The target is Replication factor A protein 3 from Pezizomycotina, possibly a single domain of it.

Target sequence: MSEATPRILASHLEQFSHRSVRIVGRVRQLRGETGTIDAGGQITCHLTRDTHWQLNHAFEIIGKVQQDLSVKVLASTDMGPEGNIDFSAVEAVVEATHRHHEIFYEKEQ

Starting nanobody, numbered sequentially along the chain: QLQLVESGGGLVQAGGSMRLSCAASRNTNGSIAGWHRQAPGKQRELVAKILVSDTDYADSVKGRFTISRDNTKNTVYLQMNSLKVEDTAVYYCAAFDGDTLQTYWGQGTQVTVSS

Structure prediction before any mutation:
Amino acid sequence: MSEATPRILASHLEQFSHRSVRIVGRVRQLRGETGTIDAGGQITCHLTRDTHWQLNHAFEIIGKVQQDLSVKVLASTDMGPEGNIDFSAVEAVVEATHRHHEIFYEKEQ
Amino acid sequence: QLQLVESGGGLVQAGGSMRLSCAASRNTNGSIAGWHRQAPGKQRELVAKILVSDTDYADSVKGRFTISRDNTKNTVYLQMNSLKVEDTAVYYCAAFDGDTLQTYWGQGTQVTVSS
């Protein structure tokens, strides 16, 4: 996981306001230029014309967290149907990374 | 690519103890590691898993089995105490890799508990 763009879950959005992040999740809604991805919770995403999401697929996105905790999508990668990814395991690993970050790494402030 | 190699299985008397080892080909600190088992004619079942220091166990082994990790050796252990004949199975090491988001399996090691 890159230090510049850490992987996060919905529960981490407030901590990462105005920052670029990575999110691995399941696409649940598409409405015009807006979509919803589930990554330990629902995340509202603002798409571009270059964004090609598919309902019920797993995606990894790079995006910027907005003040309202929506995410502006900058890039996305289709990981296939959601069954290709163990989301319970993803959620556990991402949570553990954030919980143990201070033990193994100094924070940049 | 993550490779997992189990060792430590064999024959043991009921009431005895055995330690299984799972050596990984690279560092798995950010991974979920675990042990599964499959008895003849049965489905494979989770026995124990560990992420960092958080552990979880099947009800049938709680209090008897302990999973642990030695990060300096890239190795995960399953200490099995108070073994019962029903613990007889092929034991498989598994790891979910946080980087590739895929699960990898070892080839298995036989544990046979005789009465």

All structures and binding changes here are computed predictions, and none is confirmed by measurement.

Problem: Suppose someone makes the substitution G30->L in the binder's CDR1. Would predicted binding get an upgrade?

Solution: No, a large downgrade. G30 only grazes target V93, while leucine finds no lasting contact and the binder shifts, bringing its L101 against target M79. The loop may need glycine's small size or flexibility. The starting design remains the running best.

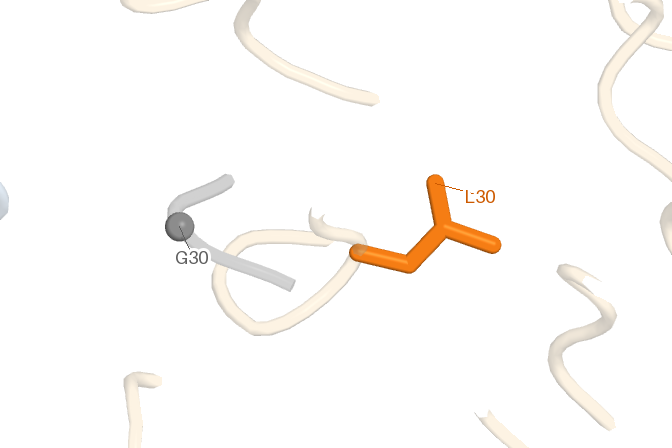
G30->L with the old binder laid onto the new pose, the old residue gray and the new orange; target residues, blue in close-ups, are too distant to appear. Dashes in these pictures mark polar contacts in a single prediction; a bond that most other predictions lack is treated as absent in the text.

Problem: What does F96->G in the binder's CDR3 do to predicted affinity?

Solution: It lowers it sharply. F96 rests against A89, V90 and V93, a hydrophobic patch on a target helix. Glycine has no side chain to cover that patch, which may be why this candidate cannot be placed reliably on the target.

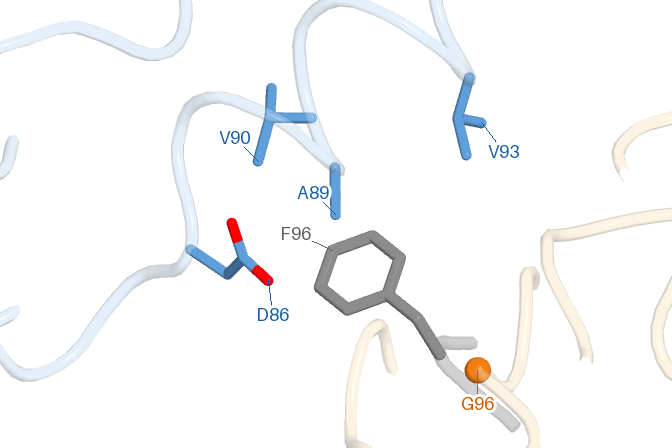
F96->G laid onto the earlier pose, with target D86, A89, V90 and V93.

Problem: Would F96->R help or hurt the modelled interaction?

Solution: It hurts badly, leaving no dependable binding pose. Arginine is large, but its charge is probably a poor match for target A89, V90 and V93, which the phenyl ring covers. Bulk alone does not seem to be enough.

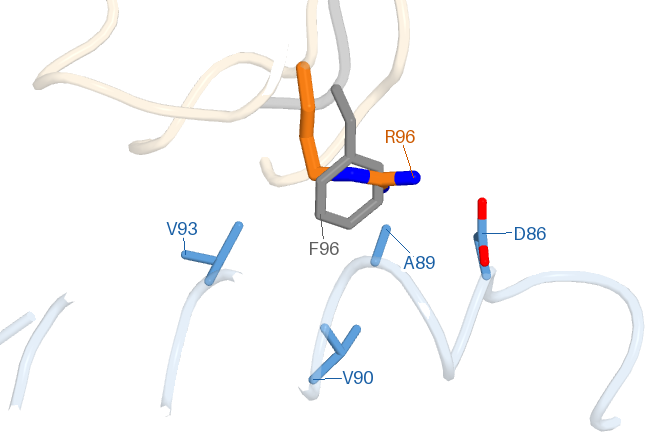
F96->R laid onto the earlier pose, with target D86, A89, V90 and V93.

Problem: Is D99->W with L101->W, both in CDR3, a gain or a loss for predicted binding?

Solution: Seemingly a heavy loss. Binder D99 only brushes target M1 and R7, but L101 nestles against target R7, V24 and V90. With the tryptophans, the pose becomes uncertain. Crowding is plausible, though neither substitution can be blamed separately.

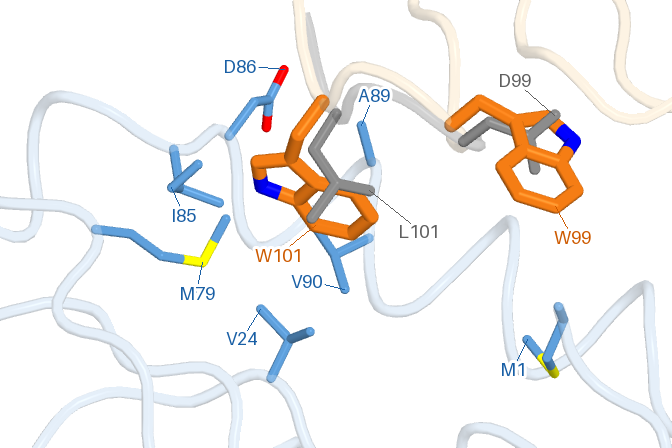
D99->W and L101->W laid onto the earlier pose, with target residues including M1, V24, M79 and V90.

Problem: Where does V52->I in CDR2 land relative to the running best?

Solution: About on par in the predictions. Binder V52 leans on target H100, and isoleucine keeps that contact while also reaching target A96. The extra carbon appears tolerated without clear benefit, so valine stays.

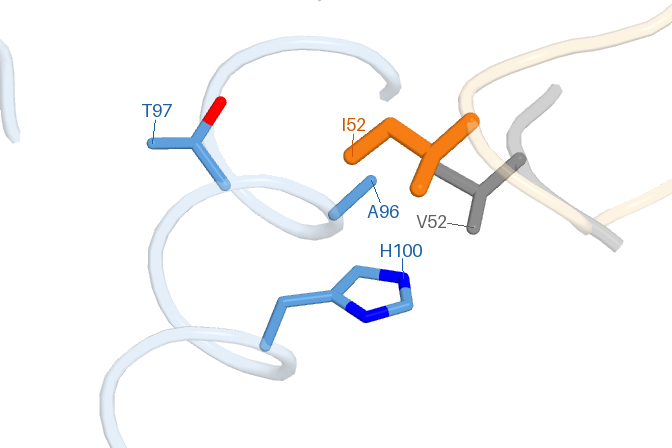
V52->I with target A96, T97 and H100.

Problem: Suppose N29->L in CDR1 comes with S53->D in CDR2. Would that be an upgrade for computed binding?

Solution: Yes, an upgrade. Neither original residue holds a stable contact. Now binder L29 lies against target I103 and F104, D53 lightly meets target H100, and binder D99 gains a backbone hydrogen bond to target R7. Covering hydrophobic side chains with leucine is a plausible benefit, but the credit belongs to the pair. Both substitutions enter the running best.

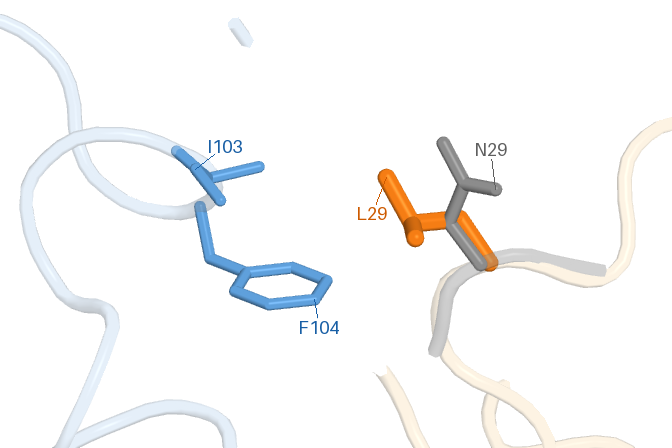
N29->L with target I103 and F104.

Problem: What is L51->Y in CDR2 expected to do to affinity?

Solution: It is predicted to lower it greatly. Binder L51 fits against A92, V93 and A96 on the target helix. Tyrosine keeps V93 and A96 but loses A92, and the backbone bond from binder D99 to target R7 disappears. A long, flat ring may fit this surface less well than branched leucine.

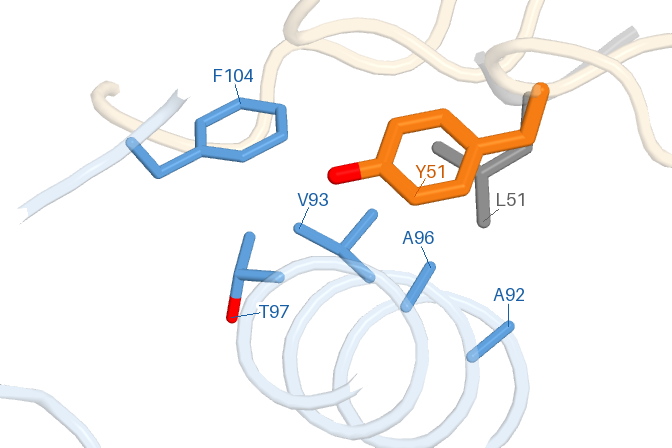
L51->Y with target A92, V93, A96, T97 and F104.

Problem: Would L51->F help or hurt the predicted interaction?

Solution: It hurts severely. Like tyrosine, phenylalanine touches target V93 and A96 but gives up A92. This time the salt bridge between binder D54 and target R99 is lost. Since phenylalanine has no hydroxyl, the ring itself is the likely difficulty in both candidates.

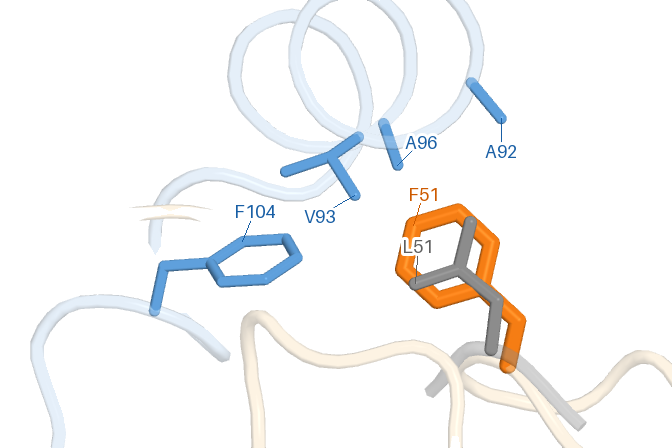
L51->F with target A92, V93, A96 and F104.

Problem: Would you call L101->Q in CDR3 a gain or a loss for modelled binding?

Solution: Apparently a major loss. In the running best, L101 sits among target R7, V24, M79 and V90. With glutamine, no trustworthy pose emerges. Its polar amide is probably costly to bury in these largely hydrophobic surroundings.

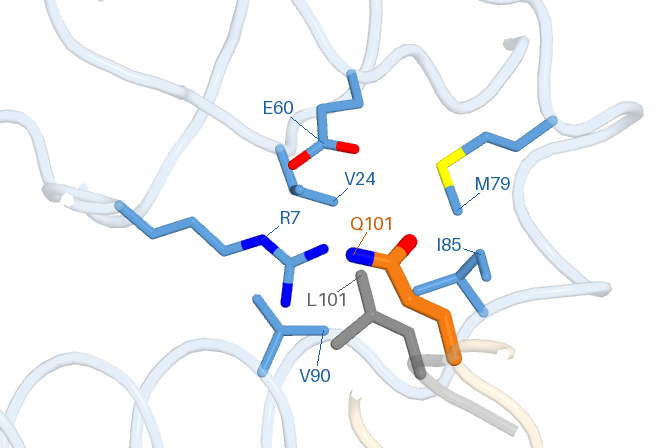
L101->Q laid onto the earlier pose, with target residues including R7, V24, M79 and V90.

Problem: Where does the candidate with A33->V in CDR1 rank against the running best?

Solution: Above it, by prediction, so V33 is carried forward. Neither alanine nor valine makes steady contact with the target, so contacts do not explain the result. Valine might support the loop from within the binder.

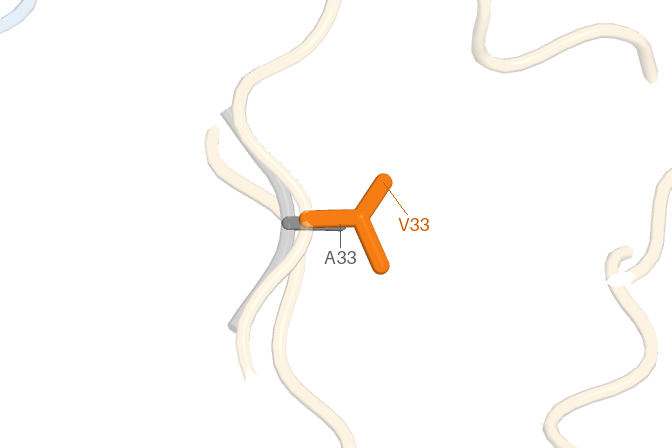
A33->V, with no target residue near enough to be drawn.

Problem: Suppose someone swaps in F96->M in CDR3. Would predicted binding be upgraded?

Solution: No, it is steeply downgraded. Methionine still meets target A89, V90 and V93. Elsewhere, binder V52 gains target I103 while binder L29 loses target F104. The local contacts do not explain the drop, though a rigid ring may cover the patch better than a flexible chain.

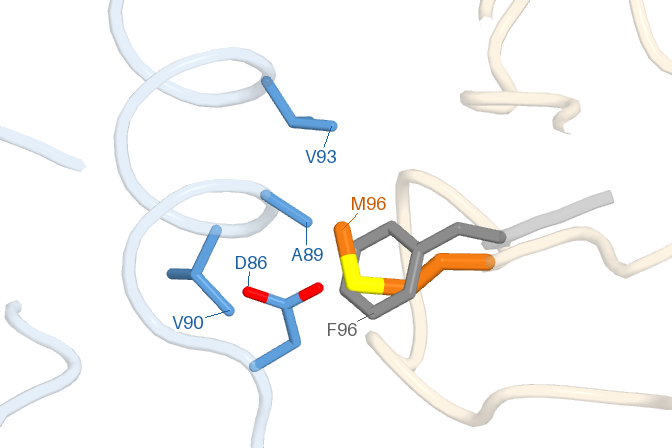
F96->M with target D86, A89, V90 and V93.

Problem: What does L51->T in CDR2 do to computed affinity?

Solution: It lowers it a great deal. Threonine keeps none of leucine's hold on target A92, V93 and A96. Binder D53 settles against target H100, but binder D99 loses its backbone bond to target R7. With threonine apparently too short or polar and the rings too bulky, this position seems to suit a medium aliphatic side chain.

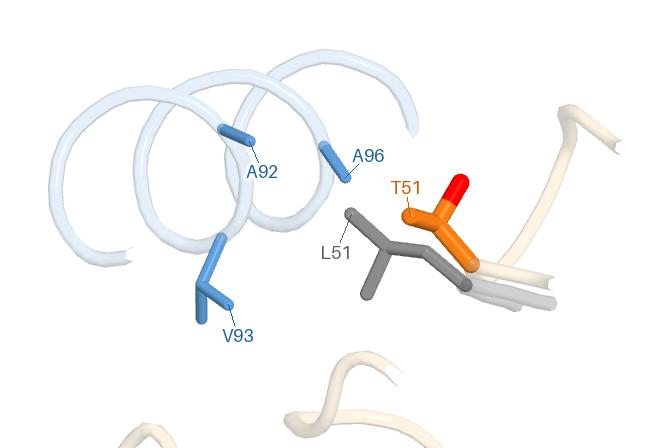
L51->T with target A92, V93 and A96.

Problem: Would F96->I together with G98->A in CDR3 help or hurt the modelled interaction?

Solution: They hurt greatly, and the binder's placement becomes unreliable. The pair removes the ring covering target A89, V90 and V93 and adds a methyl group where binder G98 makes a backbone hydrogen bond to target R7. Either change could be responsible.

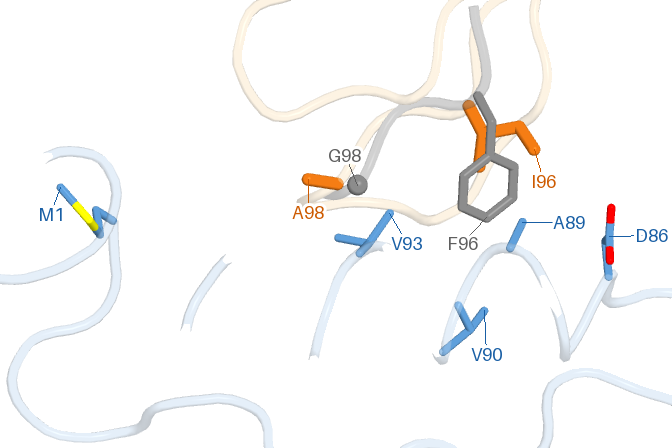
F96->I and G98->A with target M1, D86, A89, V90 and V93.

Problem: Is I32->L in CDR1 with L51->Y in CDR2 a predicted gain or loss for binding?

Solution: Seemingly a large loss. Binder I32 touches target A89 and V93, whereas leucine keeps only A89. Binder Y51 leaves target A92, retains V93 and A96, reaches F104 and hydrogen bonds to T97. Meanwhile, binder L29 loses target F104, binder D99 loses its bond to target R7, and binder L101 trades target V90 for M79. The new contacts apparently cannot repay disruption across the interface.

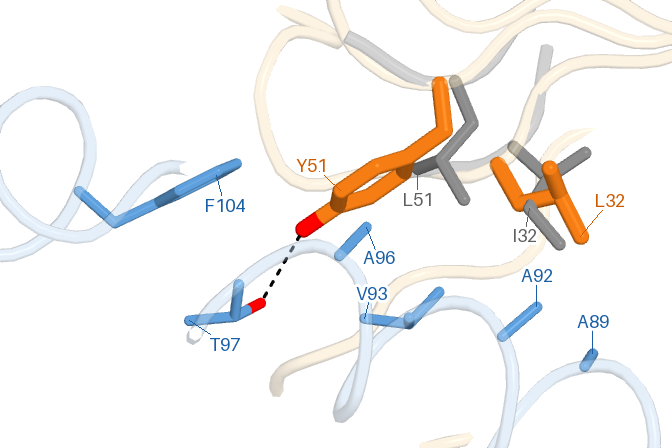
I32->L and L51->Y with target A89, A92, V93, A96, T97 and F104.

Problem: Where does T103->Y in CDR3 land relative to the running best?

Solution: Above it in predicted binding, and Y103 is kept. Threonine has no persistent contact, while tyrosine both rests against target D86 and hydrogen bonds to it. Its length and hydroxyl probably suit this acidic loop residue beside the hydrophobic patch.

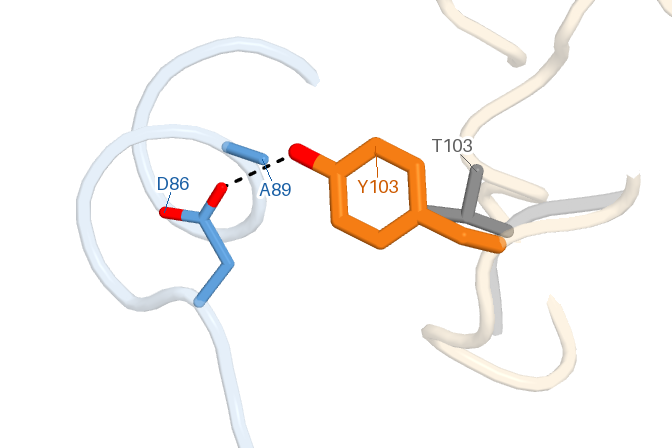
T103->Y with target D86 and A89.

Problem: Suppose S31->L in CDR1 accompanies Q102->L in CDR3. Would that upgrade expected binding?

Solution: No, it is a downgrade. Binder S31 skims target V93 and binder Q102 skims target I85, but neither leucine finds a stable partner. Binder L101 also leaves target R7 while picking up M79 and I85. Added hydrophobicity seems of little use without a surface to cover.

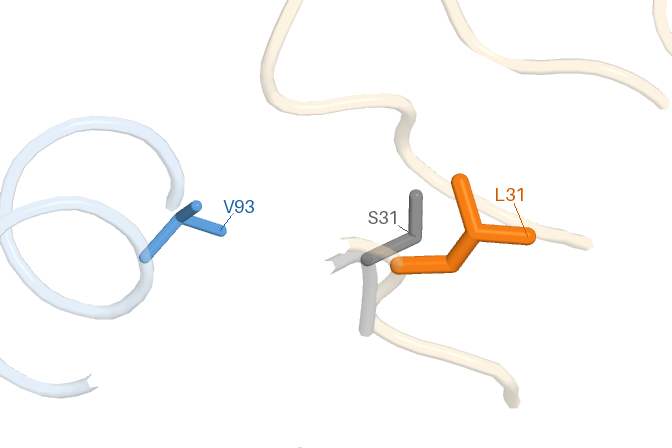
S31->L with target V93.

Problem: What do L29->F and I32->V, both in CDR1, do to predicted affinity?

Solution: They lower it. Binder L29 touches target F104 in the running best, and phenylalanine reaches I103 as well. However, shortening binder I32 loses target A89 and leaves only a glancing contact with V93. That loss may outweigh the gain, but the effects are not separated.

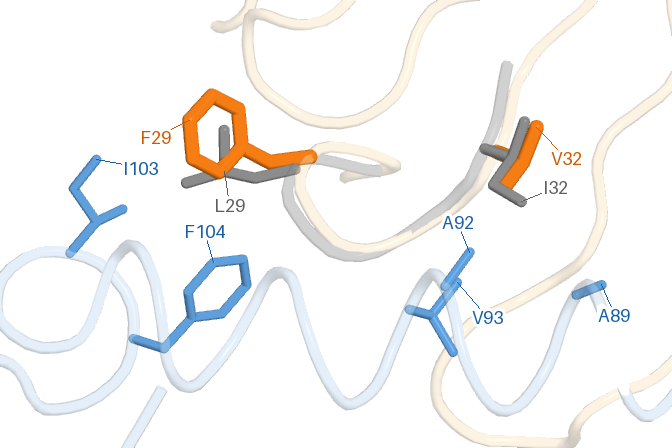
L29->F and I32->V with target A89, A92, V93, I103 and F104.

Problem: Would V52->W in CDR2 with F96->A in CDR3 help or hurt the computed interaction?

Solution: They hurt severely, giving no convincing pose. Beforehand, binder V52 contacts target H100 and F104, and binder F96 covers target A89, V90 and V93. The result fits the other replacements of F96, so it says little about tryptophan at position 52.

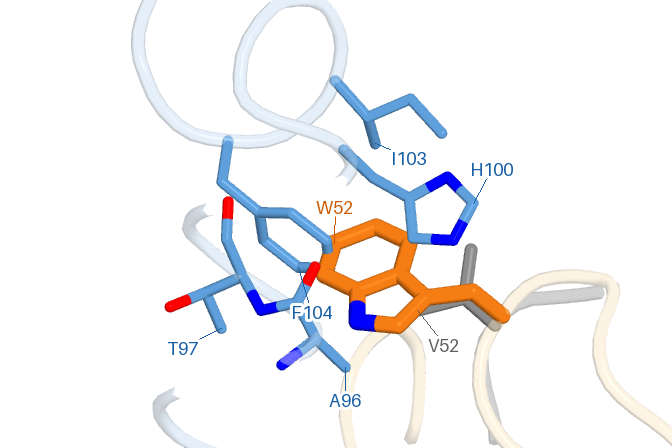
V52->W laid onto the earlier pose, with target A96, T97, H100, I103 and F104.

The best design overall carries N29->L, A33->V, S53->D and T103->Y, and is predicted to bind far better than the start.

Final sequence: QLQLVESGGGLVQAGGSMRLSCAASRNTLGSIVGWHRQAPGKQRELVAKILVDDTDYADSVKGRFTISRDNTKNTVYLQMNSLKVEDTAVYYCAAFDGDTLQYYWGQGTQVTVSS

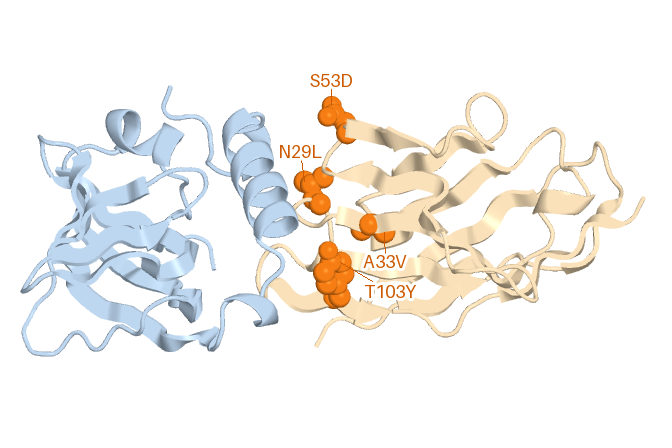
The final complex, with the target pale blue, the binder pale orange and side chains that differ from the start as orange spheres.

The predictions favor a binder that covers the target's hydrophobic helix face with closely fitted side chains. That means phenylalanine at binder position 96 against target A89, V90 and V93, and leucine at 51 against target A92, V93 and A96, with binder I32 alongside. Leucine at 101 covers target R7, V24 and V90. Binder L29 and V52 extend the coverage to target F104 and H100, and isoleucine is tolerated at 52.

Around this core, the favored design makes polar contacts: binder Y103 with target D86, binder D54 with target R99, binder D53 with target H100, and backbone bonds from binder G98 and D99 to target R7. The predictions also prefer glycine at binder position 30 and valine at 33, despite little or no target contact. They argue against replacing the binder's F96, putting an aromatic ring or a short polar residue at 51, making 101 polar, or adding leucines where they find nothing to rest on.